Engineer: The target is a Fis family transcriptional regulator from Burkholderia, possibly just one domain of it. The site spans helices and neighboring loops, and the binder is an antibody Fv, numbered sequentially along each chain.

Target: MSGNRRKPGRKPLSKSELLPLPSARVRAMSLENHLAFAALNAGAGDHVQISRLLRMVYLAWYLRDASPAVETELFRQGERALQSCIERSVASREWVLEVNEQDIVGQILSLHDGQLAVVPAHRYLRAWEQLKVFLKSDRASVVDS

Starting design: VH: QVQLQESGPGLVKPSETLSLTCTVSGFPIEFYNWHWVRQAPGKGLEWLGVIMRFGGTSYNTPFTSRLTISVDTSKNQFSLKLSSVTAADTAVYYCARSTPSGSLHWGQGTLVTVSS VL: EIVLTQSPDFQSVTPKEKVTITCRASQSVGKYLHWYQQKPDQSPKLLIKHATTLESGIPSRFSGSGSGTDFTLTINSLEAEDAATYYCQQSETLPRTFGQGTKLEIK

Modelled complex:
Amino acid sequence: MSGNRRKPGRKPLSKSELLPLPSARVRAMSLENHLAFAALNAGAGDHVQISRLLRMVYLAWYLRDASPAVETELFRQGERALQSCIERSVASREWVLEVNEQDIVGQILSLHDGQLAVVPAHRYLRAWEQLKVFLKSDRASVVDS
Amino acid sequence: QVQLQESGPGLVKPSETLSLTCTVSGFPIEFYNWHWVRQAPGKGLEWLGVIMRFGGTSYNTPFTSRLTISVDTSKNQFSLKLSSVTAADTAVYYCARSTPSGSLHWGQGTLVTVSS
Amino acid sequence: EIVLTQSPDFQSVTPKEKVTITCRASQSVGKYLHWYQQKPDQSPKLLIKHATTLESGIPSRFSGSGSGTDFTLTINSLEAEDAATYYCQQSETLPRTFGQGTKLEIK
């Protein structure tokens, strides 16, 4: 029985906004994230891979309510790991994650794969808008504010 | 250690464009926010604007019509252009990087004199 | 735009004394307030970041306190080398703004 009425004064979400992201899109995003991670682990990456993984960590942060409870500290560790990699590249010109950093970023990467698989499209779009707002701000960290 | 070095002409004529470059060593410029600040002789510090990581800009209100901040990632430099200068634009000009706390790390500064 | 008002504008101080400089914001800046020291013909030097955190390499006689709208920089036992102009600066909201400065001189 379809007796479900929308509350007065609220806009309904469209059907596509309530559905998860298309599987092909999720797989493509996941593949690009995993390729960036592998490149940095192998010392074959550069600033492009770090930029991708930083955005991935920030999106995972904004989508943290769409996944099982995870300590806020994991996201701080991921941000710091990628920031540390950037800072080391100053002297070495090598874009390589250290073993402990690989573990932390890898955990967030797996978490984010799970988020992408289940998040409704409107939640993903909202997370992306939050990321855009942050990138236009003068803040250096999304997690430590 | 990050180093910021301002360069450009020390003397600019009124009505012309003041143009400065900040050369950044030690950090890939696209991951940080970069600022210009100036200080007129004997006066306080005045924030001019910022270029954000990934290219966005924000300018202090009095300068929105005259100021342009841009980046050249291939040279790891960012630049300031201030058009239609007057004697009031005579100052030491500093480039700066935002730190993770939001504080600034400063270049050495360069004096620009606007005079006939 | 957030106005930062420092007090005092100028202070002449005897070595070893405690010095307190205040910074008041026209609206809340949370903890996004920073303190700089500037000596003649030098760039500003970061002393205190995020209201209370001492920057690495800065002597422990410097401390910062406050949040929101009222902030204080304290120099517990002034040394002759501390003669300088001190600025607060907020990074909560663009445009970034500075206090007008507090000049300290040693008697």
């Amino acid at each position: 029985m379809s007796g479900n009425r929308r509350k007065p004064g609220r806009k309904p979400l469209s059907k596509s906004e309530l559905l998860p992201l298309p599987s092909a899109r999720v797989r493509a995003m996941s593949l690009e994230n995993h390729l960036a991670f592998a490149a940095l682990n192998a010392g074959a990456g550069d600033h492009v891979q770090i930029s991708r993984l930083l955005r991935m960590v920030y999106l995972a942060w904004y989508l943290r309510d769409a996944s099982p409870a995870v300590e806020t500290e994991l996201f701080r560790q991921g941000e710091r790991a990628l920031q540390s990699c950037i800072e080391r590249s100053v002297a070495s010109r090598e874009w390589v994650l250290e073993v402990n950093e690989q573990d932390i970023v890898g955990q967030i990467l797996s978490l984010h794969d799970g988020q992408l698989a289940v998040v409704p499209a409107h939640r993903y779009l909202r997370a992306w808008e939050q990321l855009k707002v942050f990138l236009k701000s003068d803040r250096a960290s999304v997690v430590d504010s | 250690q990050v180093q910021l070095q301002e360069s450009g002409p020390g003397l600019v004529k009124p009505s012309e464009t003041l143009s400065l470059t900040c050369t950044v060593s030690g950090f890939p410029i696209e991951f940080y926010n970069w600022h210009w600040v100036r200080q007129a002789p004997g006066k306080g510090l005045e924030w001019l604007g910022v270029i954000m990581r990934f290219g966005g800009t924000s300018y202090n209100t009095p300068f929105t019509s005259r100021l342009t901040i841009s980046v050249d990632t291939s040279k790891n430099q960012f630049s300031l252009k201030l058009s239609s200068v007057t004697a009031a634009d005579t100052a030491v000009y500093y480039c700066a990087r935002s730190t993770p706390s939001g504080s600034l790390h400063w270049g050495q500064g360069t004096l620009v004199t606007v005079s006939s | 735009e957030i106005v930062l008002t420092q007090s005092p504008d100028f202070q002449s101080v005897t070595p070893k004394e405690k010095v307190t400089i205040t910074c008041r914001a026209s609206q809340s800046v949370g903890k996004y307030l920073h303190w700089y020291q500037q000596k003649p013909d030098q760039s500003p030097k970061l002393l205190i970041k995020h209201a209370t955190t001492l920057e690495s390499g800065i002597p422990s006689r410097f401390s910062g306190s406050g949040s929101g709208t009222d902030f204080t920089l304290t120099i517990n036992s002034l040394e002759a080398e501390d003669a300088a102009t001190y600025y607060c600066q907020q990074s909560e909201t663009l445009p970034r703004t500075f206090g007008q400065g507090t000049k300290l001189e040693i008697k």

Analyst: All the structures and binding changes here come from computation rather than measurement. Binder residues carry a VH or VL label; the rest belong to the target.

Engineer: Which binds more tightly, the VL E92D variant or the starting design?

Analyst: Neither; they are predicted to be about equivalent. VL Glu92, in CDR-L3, forms a salt bridge with the target's Arg139. Aspartate keeps it and adds a backbone hydrogen bond, so the shorter acid seems to serve as well. Glutamate stays.

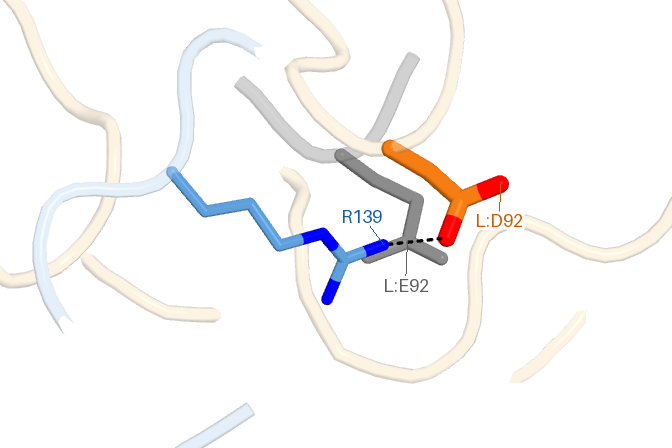
VL E92D beside Arg139, with the old side chain gray, the new one orange and the target blue. Each close-up shows one of several predicted models, with close polar atoms joined by dashes; a bond that most other predictions lack is treated as absent in the text.

Engineer: Is complex formation favored or disfavored by VH F54I?

Analyst: Disfavored, in the prediction. VH Phe54, in CDR-H2, rests against Ser51 and Leu135. The isoleucine variant cannot be placed reliably, but a smaller, branched side chain may cover that surface less well than a flat ring. Phenylalanine is kept.

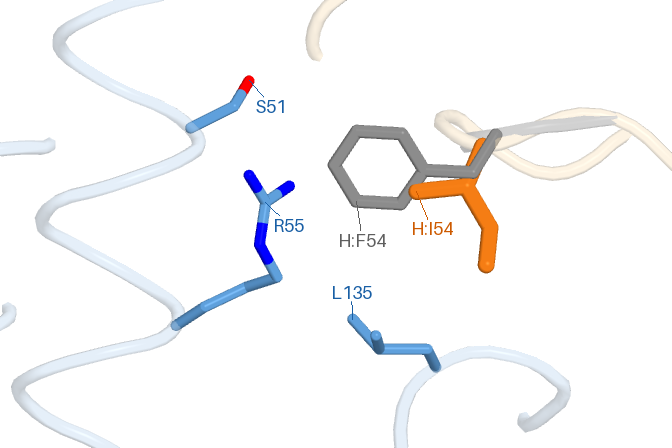
VH F54I with target residues Ser51, Arg55 and Leu135.

Engineer: What is the expected outcome of VL R96Y?

Analyst: Binding is expected to diminish, so arginine remains. VL Arg96, in CDR-L3, makes a salt bridge with Asp138. Where tyrosine would sit is uncertain, but a neutral ring cannot replace that charge pairing, which plausibly explains the loss.

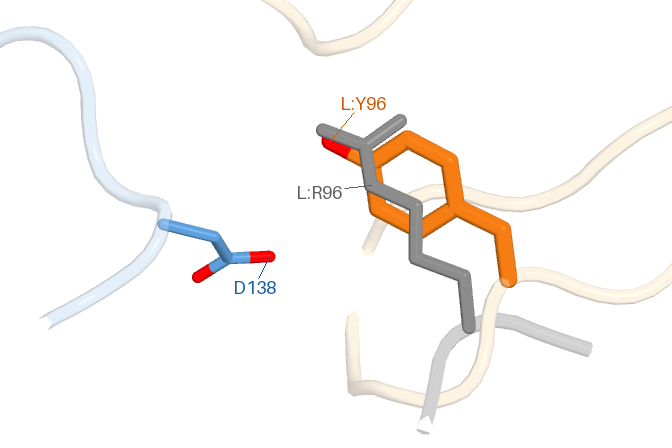
VL R96Y beside the target's Asp138.

Engineer: Could VH R53P weaken the interaction?

Analyst: Yes, it is predicted to weaken it greatly, and it is dropped. VH Arg53, in CDR-H2, hydrogen-bonds to the backbone of Arg139 and Ala140. Proline has no donor for those bonds and may also distort the loop, though there is no dependable structure to confirm that.

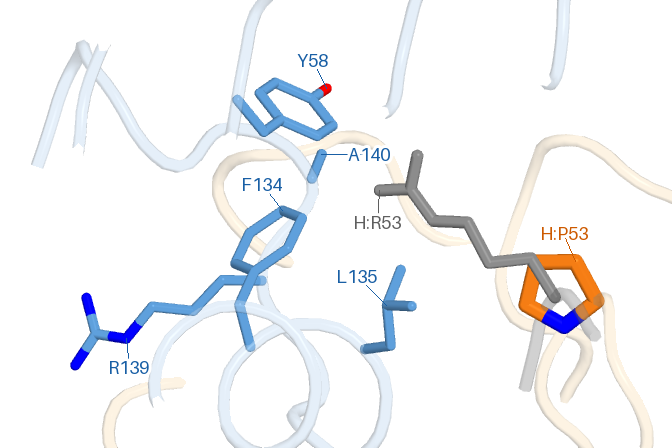
VH R53P laid onto the earlier design's pose, with target residues Tyr58, Phe134, Leu135, Arg139 and Ala140.

Engineer: Would VH G26K tighten or loosen the grip?

Analyst: Neither, according to the model. VH Gly26, in CDR-H1, only grazes Val90, and lysine does the same. The position appears peripheral, and the starting design stands.

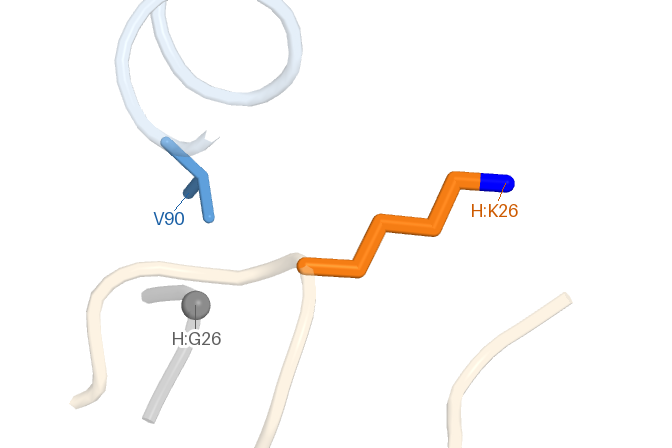
VH G26K near the target's Val90.

Engineer: With VH S98R, would the binder hold on more firmly?

Analyst: Yes, a firmer hold is predicted. VH Ser98, in CDR-H3, hardly reaches Asp138. Arginine forms a salt bridge with it, hydrogen-bonds to its backbone and lies against Asp138, Arg139 and Ala140. Elsewhere, VH Tyr32 gains a hydrogen bond to Gln83, VH His35 gains one to Asp138, and VH Met52 meets Leu135, while VL Tyr32 loses its packing against Arg139. Fuller engagement of Asp138 probably helps. This becomes the best design so far.

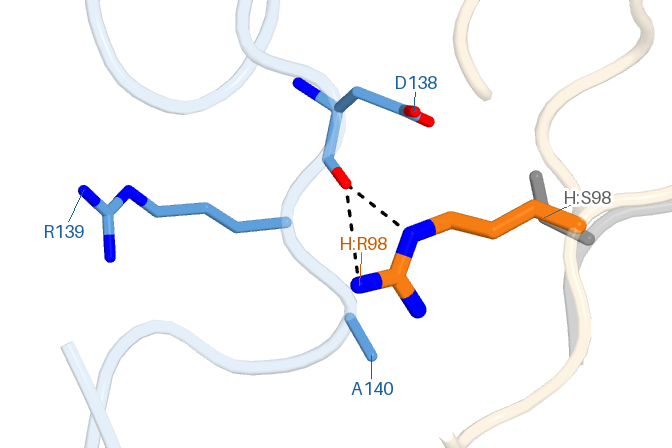
VH S98R with target residues Asp138, Arg139 and Ala140.

Engineer: Compare VH R98K with that design. Which binds more tightly?

Analyst: The arginine design, by a wide predicted margin, so it stays. Lysine keeps the positive charge, yet yields no trustworthy pose. Charge alone seems insufficient; its single amino group may not reproduce the bonding geometry that arginine achieves at Asp138.

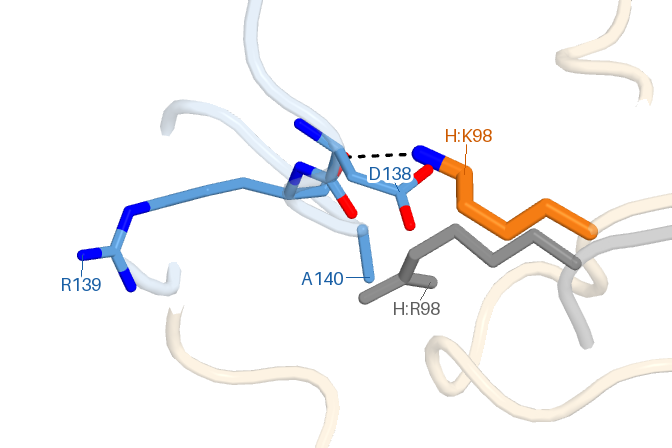
VH R98K beside the target's Asp138, Arg139 and Ala140.

Engineer: Does VH R98T favor or disfavor the complex?

Analyst: Neither; computed binding is about the same. Threonine trades arginine's salt bridge and packing for a hydrogen bond to Asp138. The bonds from VH Tyr32 to Gln83 and VH Arg53 to Tyr58 disappear, as does the VH Met52 contact with Leu135. The contacts don't explain why this costs so little, though a well-placed bond to Asp138 may matter more than charge. Arginine is carried forward.

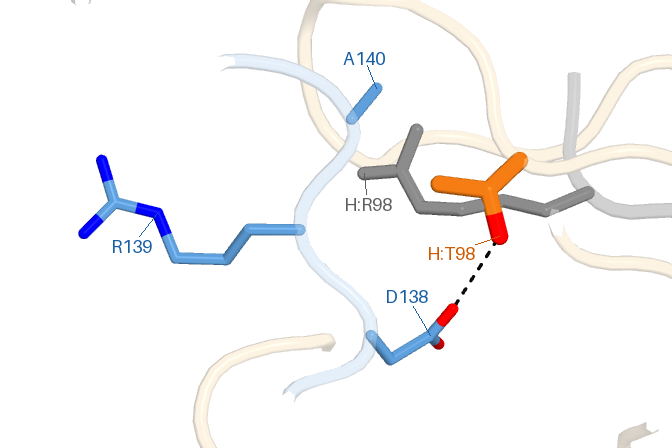
VH R98T with target residues Asp138, Arg139 and Ala140.

Engineer: What should I expect from VH G26S?

Analyst: Essentially unchanged predicted binding. Serine, like glycine and lysine, merely brushes Val90, again suggesting a position at the rim. Glycine remains.

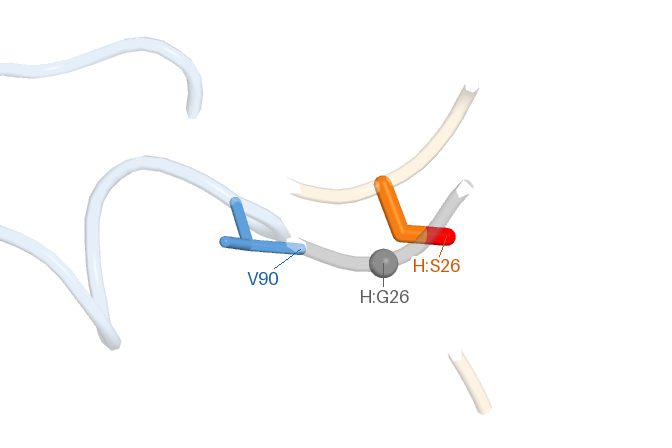
VH G26S near the target's Val90.

Engineer: Could VH P28Y weaken the interaction?

Analyst: Unlikely; it is predicted to strengthen it. VH Pro28, in CDR-H1, sits against Ile86, Val90 and Trp95. Tyrosine gives up Ile86 but keeps the other two, and it both contacts Ser89 and hydrogen-bonds to its backbone. A ring with a polar tip seems to suit this partly hydrophobic patch. It joins VH S98R in the best design so far.

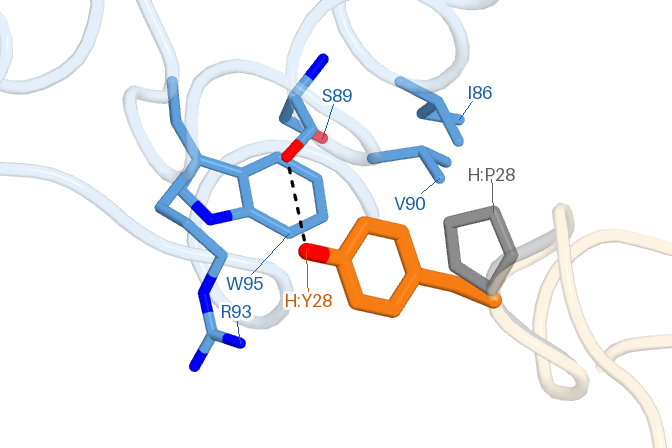
VH P28Y with target residues Ile86, Ser89, Val90, Arg93 and Trp95.

Engineer: Does VH N33M tighten the grip or loosen it?

Analyst: It loosens it sharply in the model. VH Asn33, in CDR-H1, hydrogen-bonds to Asp138. Methionine's placement is unresolved, but its longer, nonpolar side chain cannot supply that bond and may disturb the polar cluster around the aspartate. Asparagine is retained.

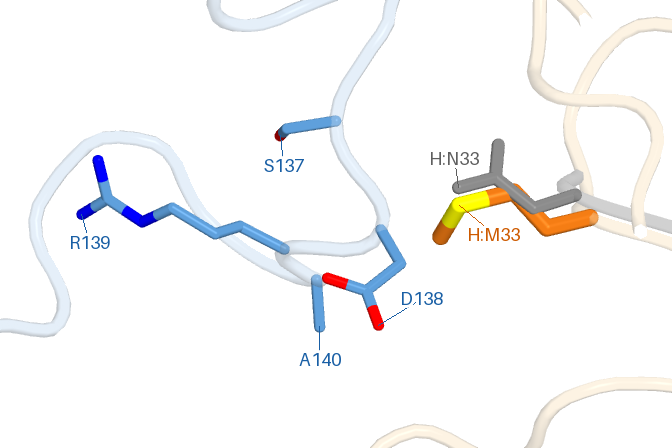
VH N33M with target residues Ser137, Asp138, Arg139 and Ala140.

Engineer: Would a binder carrying VH M52W hold on more firmly?

Analyst: No, less firmly, by prediction. VH Met52, in CDR-H2, now lies against Lys136, as does tryptophan. The differences are nearby: VH Asn33 and VH His35 lose their hydrogen bonds to Asp138. VH Arg53 exchanges its bond to Tyr58 for one to the Arg139 backbone and contacts with Phe134 and Leu135. The bulky ring may shift its neighbors at the expense of the Asp138 network, and methionine stays.

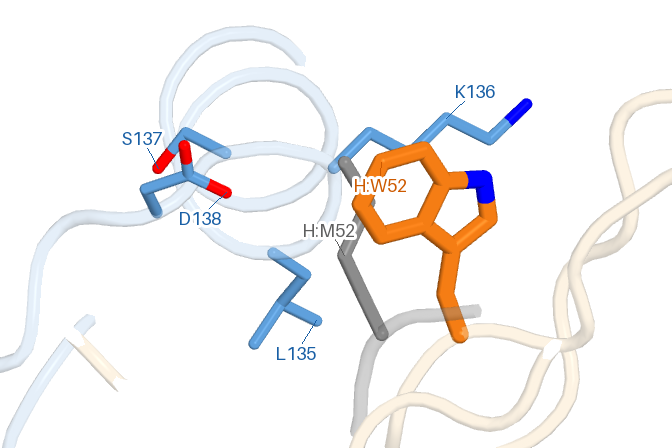
VH M52W with target residues Leu135, Lys136, Ser137 and Asp138.

Engineer: Which is tighter, VH E30S or the best design so far?

Analyst: The best design so far is predicted to be much tighter. VH Glu30, in CDR-H1, leans on His47 and hydrogen-bonds to it, whereas serine scarcely touches it. Glutamate's reach, and perhaps its charge, appear important, and it is kept.

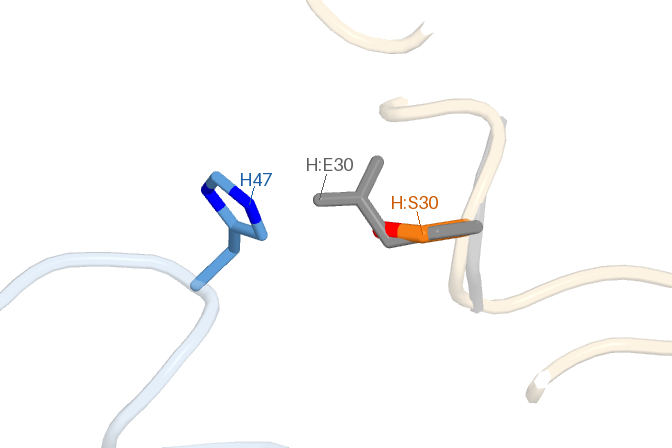
VH E30S beside the target's His47.

Engineer: Is complex formation favored or disfavored by VH Y28W?

Analyst: Favored, the model predicts, and the substitution is kept. Tryptophan retains tyrosine's contacts with Ser89, Val90 and Trp95, still hydrogen-bonds to Ser89, and also reaches Arg93. VH Arg98 loses touch with Ala140, but the broader ring's extra coverage probably outweighs that.

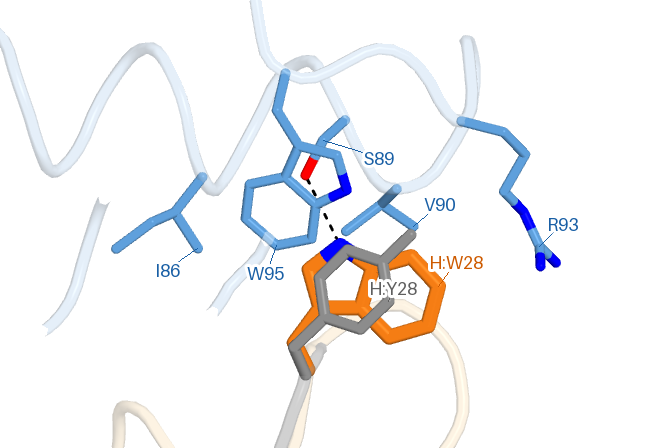
VH Y28W with target residues Ile86, Ser89, Val90, Arg93 and Trp95.

Engineer: Which design ranks best overall?

Analyst: The one with VH P28W+S98R, which is predicted to bind far better than the start and has a confidently modelled interface.

Its sequence: VH: QVQLQESGPGLVKPSETLSLTCTVSGFWIEFYNWHWVRQAPGKGLEWLGVIMRFGGTSYNTPFTSRLTISVDTSKNQFSLKLSSVTAADTAVYYCARRTPSGSLHWGQGTLVTVSS VL: EIVLTQSPDFQSVTPKEKVTITCRASQSVGKYLHWYQQKPDQSPKLLIKHATTLESGIPSRFSGSGSGTDFTLTINSLEAEDAATYYCQQSETLPRTFGQGTKLEIK

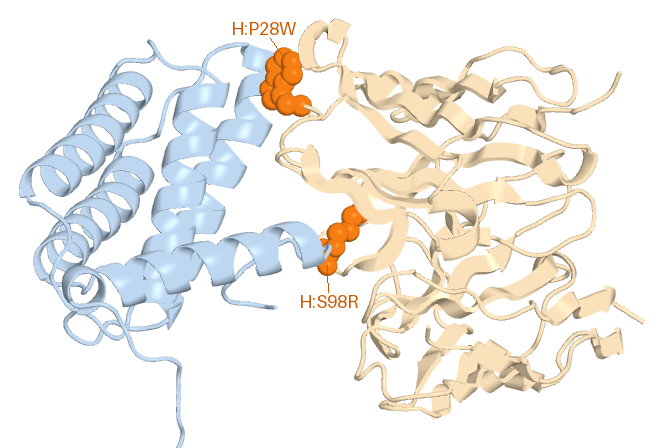
The whole final complex, with the target pale blue, the binder pale orange and the VH P28W+S98R side chains as orange spheres.

Engineer: So what does this target want from a binder?

Analyst: The predictions favor polar partners around Asp138: VH Asn33, VH His35, VL Arg96 and arginine at VH 98, where threonine does about as well. Neighboring Arg139 pairs with either acid at VL 92.

Against the helices, they favor aromatic rings. Tryptophan at VH 28 outranks tyrosine, which outranks proline, and VH Phe54 covers Ser51, Leu54, Arg55 and Leu135. VH Phe31 contacts His47, Ile50, Leu54, Ile86 and Trp95, although no variant tests it or VH His35. They also favor keeping VH Glu30 beside His47, and VH Arg53, which bonds to Tyr58 in the final model.

VH 26 accepts lysine or serine without benefit. The predictions argue against serine at VH 30, methionine at VH 33, tryptophan at VH 52, proline at VH 53, isoleucine at VH 54, lysine at VH 98 and tyrosine at VL 96.